# Side-chain changes in a minibinder for an SDR family oxidoreductase

The binder covers a largely hydrophobic surface formed by a target strand and a neighbouring helix, with charged residues at its rim. The target is an SDR family NAD(P)-dependent oxidoreductase from Pseudomonadota, and the binder is an 85-residue minibinder.

Target sequence: MNASDTSANNGHFRQLEGKVALVTGASSGIGKATAILLAQRGAKVIATARRRAELDEVVAAITAAAGDATSLVVDVTKEDDIAAMVRLAVDTYGKLDIAFNNAGTEGIFAPLVEQNKERFDMVFEPNVRGVFNSMKYEAEVVLKQGF

Starting binder: SSKPEKVVEYYRKNISIPARKPEDFAVVLEGVIKQLAKEYDLEPSEVFEALREEIEKLKEKNGLTEEELQEILDMVAEFVEEQDS

Structure prediction before any mutation:
């Protein structure tokens, strides 16, 4: 019997057990640390980033610690990539509870979501739409500051 | 700029935490604060203090009630008090 598996999954530190979390910008820095932390706290993590090799390291780290992670290479400036990452959460885990947006490109998200709102609303549940709406608010502030 | 100012600039530019429940927000914020403290060589309480205004903006950004925001702030404050050296 593997005692390390039971200690790694001790329910005392599983505050997020049963939760599904999406982390963008997950391959380095705070995004990587947050993805690992969320998995340690019991969440099922969808980790996304632009670079496959670094993203694979994050997933391997989570899996080695008996966590649950799935990954997708995503360019957050591309609408199809955004749709794919949300679909992956739903297809793999059936829901999305937490979003941590660490990609630093939120100003580009809002215009794409607005241009495709009807299709976006038909595919995505309200919880997921709330994630993108939060990005929209931050993007509007950044665009006003930058223009 | 100072380390606390750099922390605020990083958070404002790069971080958004849409979640549904105060406890989910608190767990993520605790992790963010701990990692930022490590990266910028600050105490967790110094990071929390630096980010307080940005965290309070979560109310409007995420449709939180004042009570829900206060719950988040209380949980994070308790966490950082336990972490300070």
């Amino acid at each position: 019997m593997n005692a390390s598996d039971t200690s790694a999954n001790n329910g005392h530190f599983r505050q997020l057990e049963g939760k599904v979390a999406l982390v963008t910008g997950a391959s380095s820095g705070i995004g990587k640390a947050t993805a690992i932390l969320l998995a340690q706290r019991g969440a099922k993590v969808i980790a996304t980033a632009r670079r496959r090799a670094e993203l694979d390291e994050v997933v391997a780290a989570i899996t080695a610690a008996a966590g649950d992670a799935t990954s997708l290479v995503v360019d957050v400036t591309k609408e199809d990539d955004i749709a794919a990452m949300v679909r992956l959460a739903v297809d793999t885990y059936g829901k999305l509870d937490i979003a941590f947006n660490n990609a630093g490109t939120e100003g580009i998200f809002a215009p794409l979501v607005e241009q495709n709102k009807e299709r976006f609303d038909m595919v995505f549940e309200p919880n997921v739409r709330g994630v993108f709406n939060s990005m929209k608010y931050e993007a509007e502030v950044v665009l006003k500051q930058g223009f | 700029s100072s380390k606390p100012e750099k922390v605020v600039e990083y958070y404002r530019k790069n971080i958004s935490i849409p979640a549904r429940k105060p406890e989910d927000f608190a767990v993520v914020l605790e992790g963010v604060i701990k990692q930022l403290a490590k990266e910028y060589d600050l105490e967790p309480s110094e990071v929390f203090e630096a980010l307080r205004e940005e965290i309070e903006k979560l109310k409007e950004k995420n449709g939180l009630t004042e009570e829900e925001l206060q719950e988040i702030l209380d949980m994070v404050a308790e966490f950082v008090e336990e972490q300070d050296s």

All structures here are predicted, and each effect comes from a computed assessment of the interface, not from a measurement.

At the start, a short binder strand runs along target A99 to N101, while the binder's second helix lies across target L16, I30 and F100. Each step makes one change to the best design so far.

1. S16Y, in the binder's strand, lowers predicted affinity. The serine forms a backbone hydrogen bond with target N101, whereas the tyrosine variant cannot be placed on the target with confidence. The large ring may hinder strand pairing, though there is no reliable structure to confirm this. S16 stays.

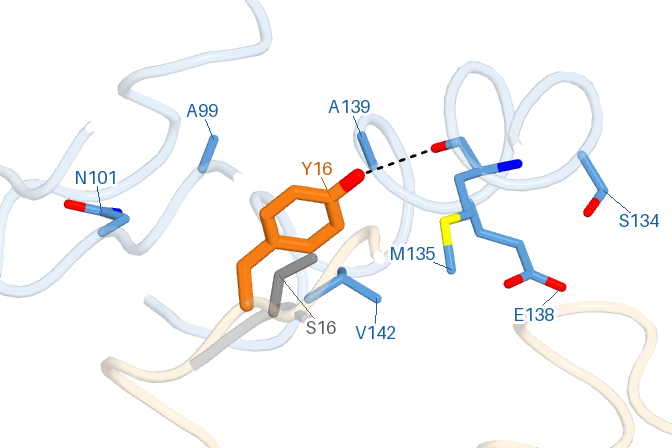
S16Y, with the old side chain in gray, the new one in orange and target residues, including A99, N101 and M135, in blue. Throughout, dashed lines are the polar contacts of just the one model drawn; the text follows the consensus of the predictions, so the two can differ.

2. With D24E, in the second helix, predicted affinity is much higher. The aspartate forms a salt bridge with target K19 and rests against target I98. Glutamate keeps both contacts and also lies along that lysine, although it comes near the negative charge of target D97. Elsewhere, binder E23 meets target L16, binder V28 meets target T34 and L38, and binder K21 is no longer close to the like charge of target K19. The extra methylene probably lets the helix settle while preserving the salt bridge. E24 is carried forward.

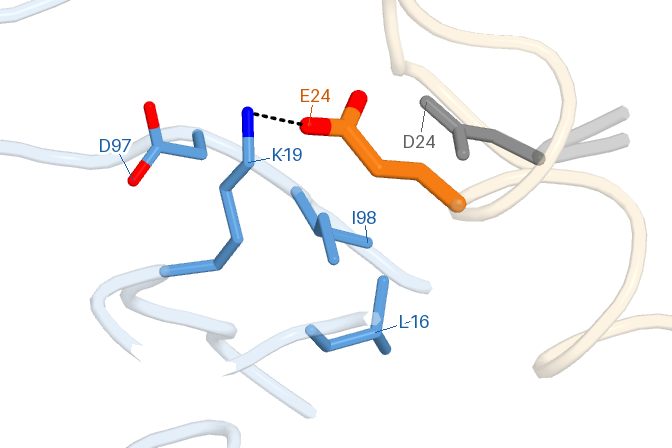
D24E beside target L16, K19, D97 and I98.

3. E24K reverses the charge at the same position, and predicted binding is greatly reduced. Glutamate pairs with target K19 and touches target I98, but the lysine variant has no dependable binding arrangement. Replacing a salt bridge with two neighbouring positive charges is the likely cause. E24 is retained.

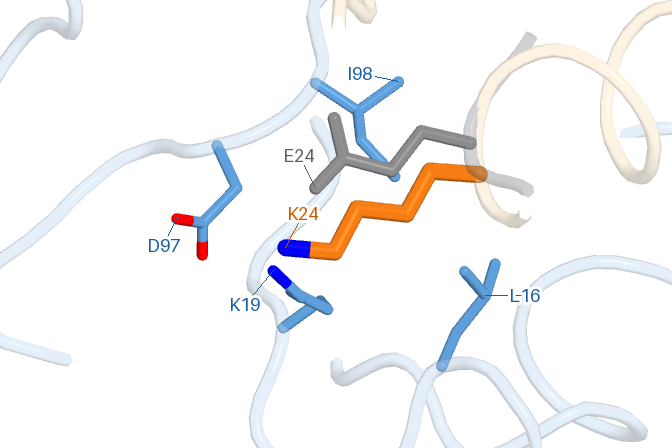
E24K laid onto the earlier design's pose, with target K19, D97 and I98.

4. Shortening an acid in the second helix with E39D leaves predicted binding essentially unchanged. The glutamate only grazes target G29 and I30, and the aspartate grazes I30 alone. Length seems to matter little at this edge of the interface, and the design keeps E39.

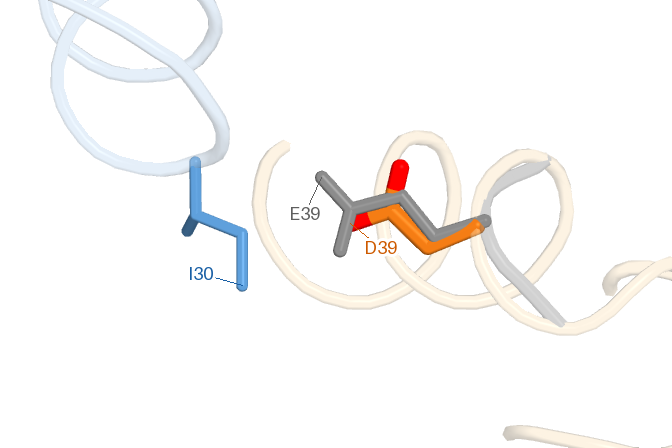
E39D near target I30, with the old binder laid onto the new pose.

5. The N14Y variant, altered at the end of the first helix, is expected to be a weaker binder. Asparagine lightly touches target N101, N102 and A103. Tyrosine also reaches target G104, F124 and V131, but all its contacts remain faint and the binder shifts. Accommodating the ring may cost more than these touches return, so N14 remains.

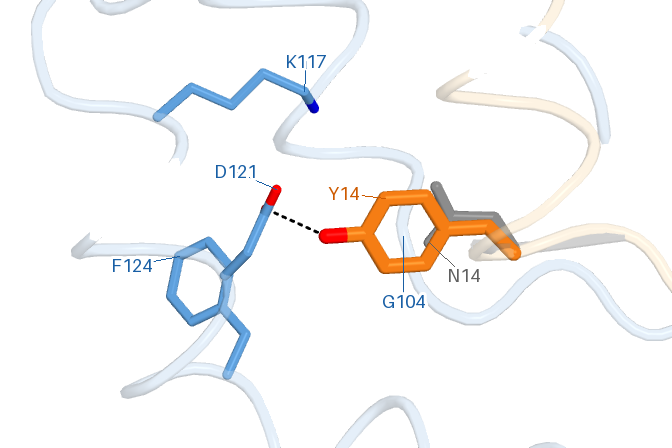
N14Y with target G104, D121 and F124, the old binder superimposed on the new pose.

6. K21R, in the loop after the binder's strand, makes no appreciable difference to predicted affinity. The lysine has only marginal contact with target K19, and arginine puts its positive charge near that residue. Neither offers it a complementary charge, which may explain the tie. The change is not kept.

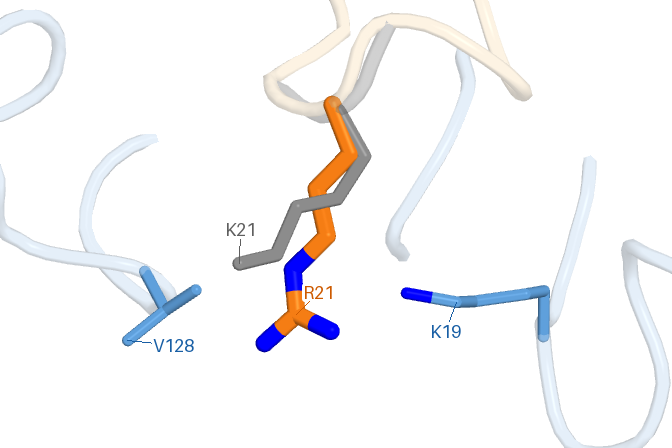
K21R with target K19 and V128, the old binder overlaid on the new pose.

7. Predicted affinity decreases with Q35S in the second helix. Glutamine lies across target G29, I30 and A33, while serine reaches only I30. Binder V32 also loses its contact with target I30, though binder N14 gains one with target G104. The longer side chain appears useful for covering the target helix, even though its tip is polar. Q35 stays.

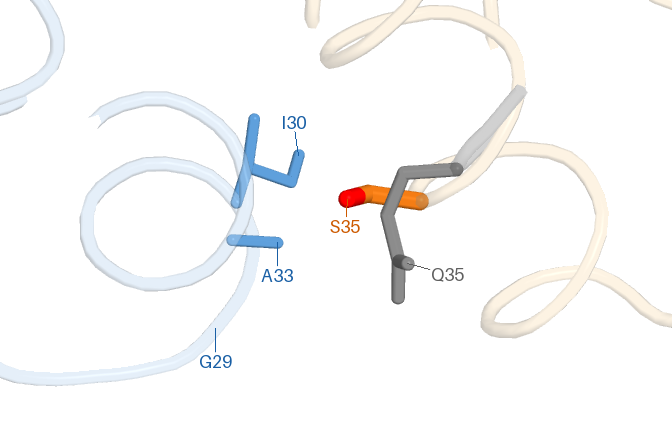
Q35S facing target G29, I30 and A33.

8. P18V, in the binder's strand, increases predicted affinity substantially. Proline sits against target A99 and shares a backbone hydrogen bond with it. Valine preserves that bond while its side chain meets target A139 and V142 on a nearby helix. These hydrophobic contacts may help, as may the fact that a beta-branched residue suits a strand much better than proline does. V18 joins E24 in the best design so far.

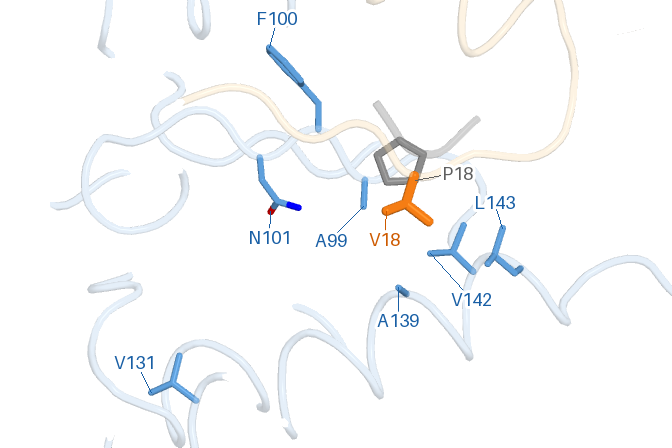
P18V among target A99, F100, A139 and V142.

9. Predicted binding is reduced by V27Y in the second helix. Valine nestles among target Q15, L16, L37, L38 and R41. Tyrosine loses the contacts with L37 and L38, and a new one between binder V18 and target M135 does not make up the difference. The site appears to suit a compact hydrophobic group better than a long aromatic one. V27 is kept.

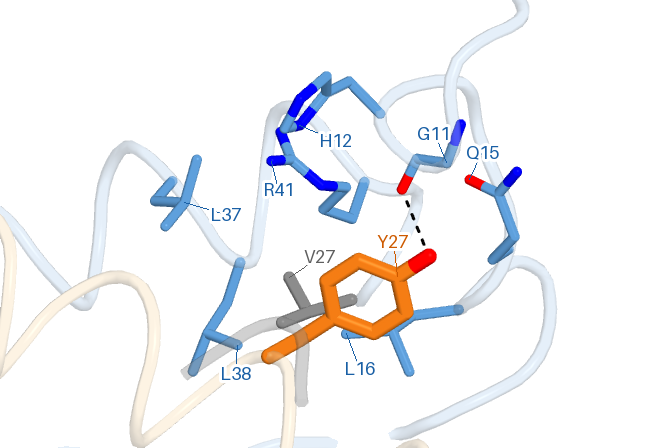
V27Y surrounded by target Q15, L16, L37, L38 and R41.

10. After I17S, in the strand, predicted affinity is about the same. Both residues merely brush target A99 and F100, so the isoleucine probably contributes little in this design. Contacts of binder V18 with target A139 and binder V28 with target L38 disappear without evident cost. I17 stays in place.

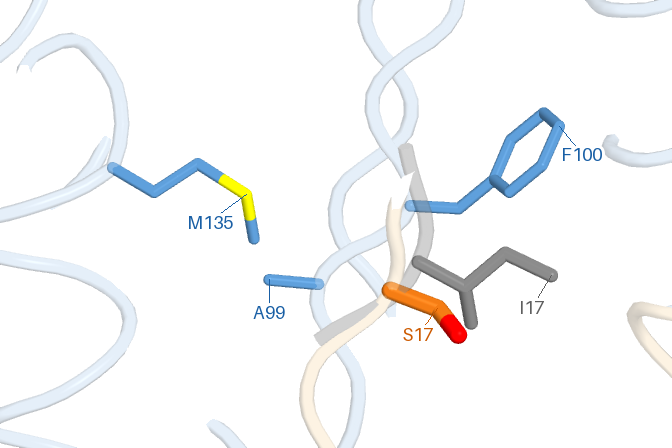
I17S alongside target A99, F100 and M135.

11. A19L, in the loop just past the strand, gives a far lower predicted affinity. Alanine makes glancing contact with target D97, I98, V142 and L143. Leucine presses against I98, and the binder moves. Binder V18 loses target A139 and V142, binder R20 loses target G146, and binder K21 approaches the like-charged target K19, although binder I17 gains contact with target F100. Leucine seems too large to fit without displacing its neighbours, and A19 is retained.

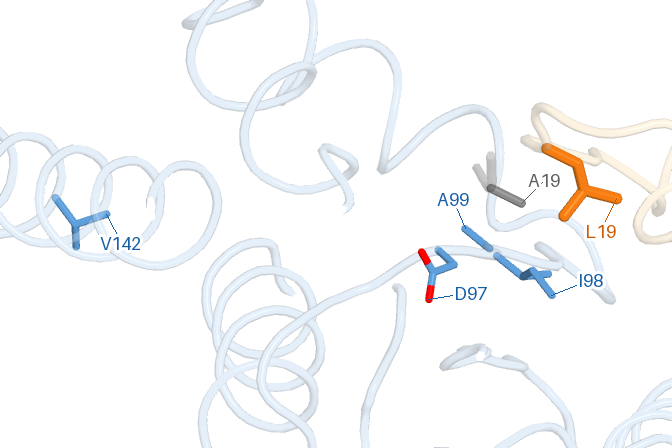
A19L next to target D97, I98, A99 and V142.

12. E30R, in the second helix, is expected to make a weaker binder. Glutamate forms a salt bridge with target R41, whereas arginine puts a second positive charge beside it. The switch from attraction to repulsion probably outweighs a new contact between binder Y10 and target T105. E30 remains.

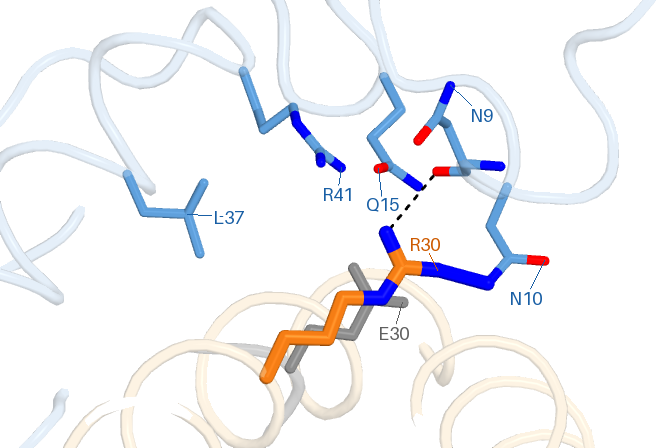
E30R with target Q15, L37 and R41.

13. Predicted binding holds roughly steady with R20K in the loop. Arginine lies against target V142, L143 and G146, while lysine only skims target D97. The contacts do not explain the outcome, since losing them carries no clear penalty. The design keeps R20.

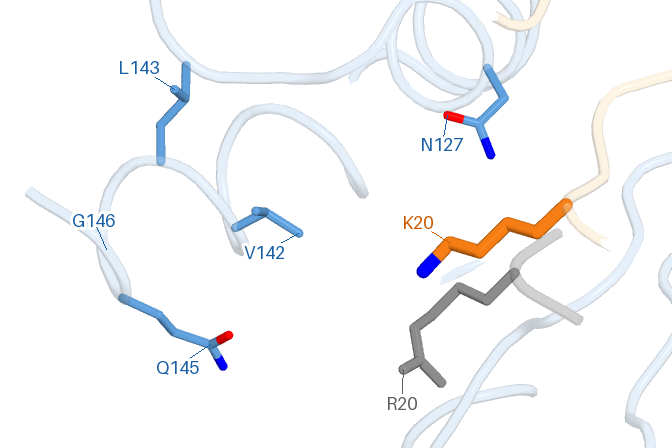
R20K near target V142, L143 and G146.

14. Removing a methyl group from the loop with A19G leaves predicted affinity about where it is. Of alanine's light contacts with target D97, I98, V142 and L143, glycine keeps only the first. Binder N14 gains contact with target G104, and binder V18 loses target A139 and V142. That this loss is tolerated suggests valine's advantage in step 8 does not rest on those contacts alone. The change is not carried forward.

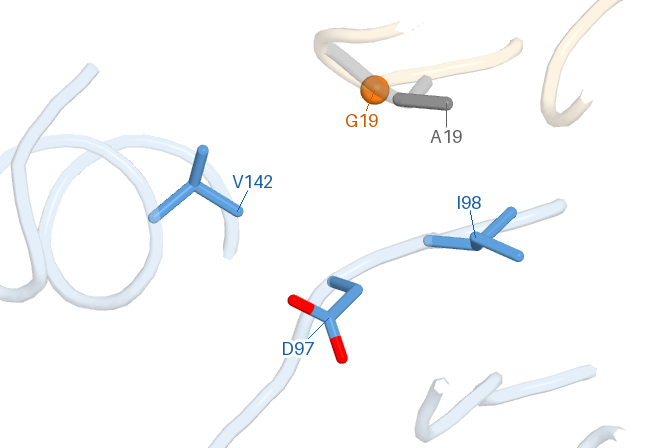
A19G beside target D97, I98 and V142.

15. With A19K, predicted affinity decreases sharply. Alanine fits beside target D97, I98, V142 and L143, but the prediction finds no trustworthy placement for the lysine variant. Because glycine is tolerated and leucine is not, crowding is the simplest inference, and the added charge may contribute. A19 stays.

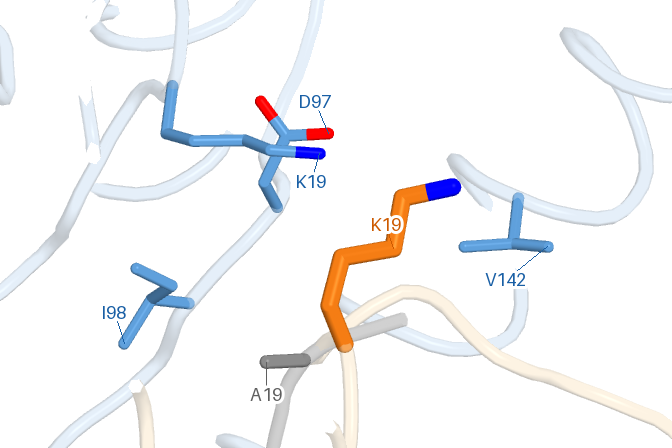
The binder's A19K change with target K19, D97, I98 and V142.

16. K21R, now in a design containing V18, again leaves predicted binding about unchanged. Lysine and arginine each make only slight contact with target K19, consistent with a peripheral role for this loop position. K21 is kept.

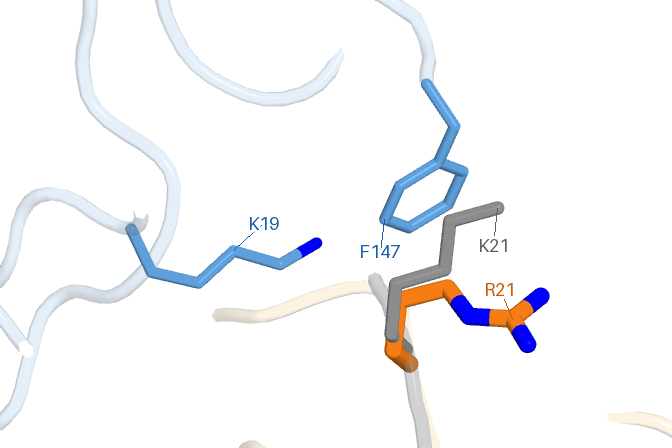
K21R shown with target K19 and F147.

17. Repeating E39D with V18 present has little effect on predicted affinity. As before, faint contact with target G29 and I30 narrows to I30 alone. Binder V18 also loses contact with target A139 at no apparent cost. E39 remains.

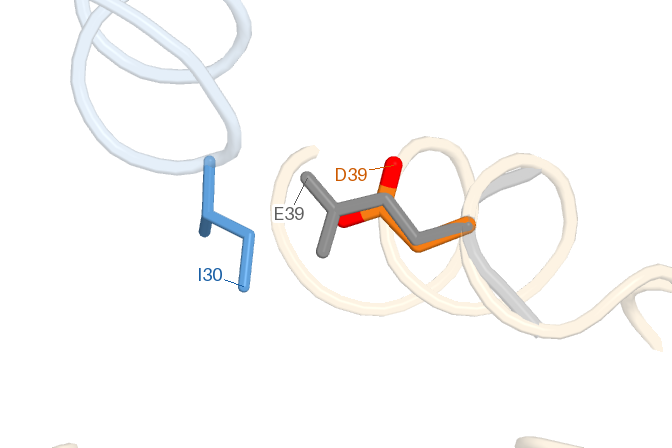
E39D and target I30, with the old binder placed on the new pose.

The best design overall carries D24E and P18V, and its predicted affinity is much higher than that of the starting binder. Its interface is modelled with confidence.

Final binder: SSKPEKVVEYYRKNISIVARKPEEFAVVLEGVIKQLAKEYDLEPSEVFEALREEIEKLKEKNGLTEEELQEILDMVAEFVEEQDS

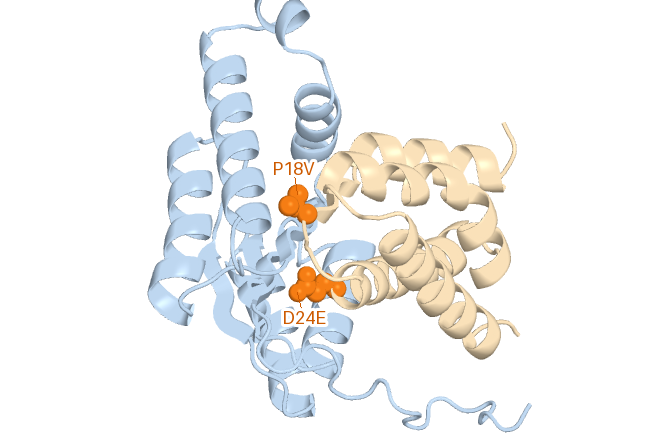
The whole final complex, with the target in pale blue, the binder in pale orange and the side chains changed by P18V and D24E as orange spheres.

Against this target, the predictions favor a binder strand whose backbone pairs with target N101 and A99 through binder positions 16 and 18. Serine is preferred to tyrosine at 16, and valine is strongly preferred to proline at 18. Binder position 19 should stay as small as alanine or glycine.

Along the second helix, they favor glutamate at 24 to reach target K19, glutamate at 30 to pair with target R41, a compact valine at 27 among the target's leucines, and glutamine at 35 to span target G29, I30 and A33. Binder Y10, I15, V28, V32 and L36 complete the modelled cover over target I30 and F100, although no step tests them.

Binder positions 17, 20, 21 and 39 accept the substitutions tried with little predicted effect. The changes to avoid, by these predictions, are positive charges at binder positions 24 and 30, bulky rings at 14, 16 and 27, a short side chain at 35, and large side chains at 19.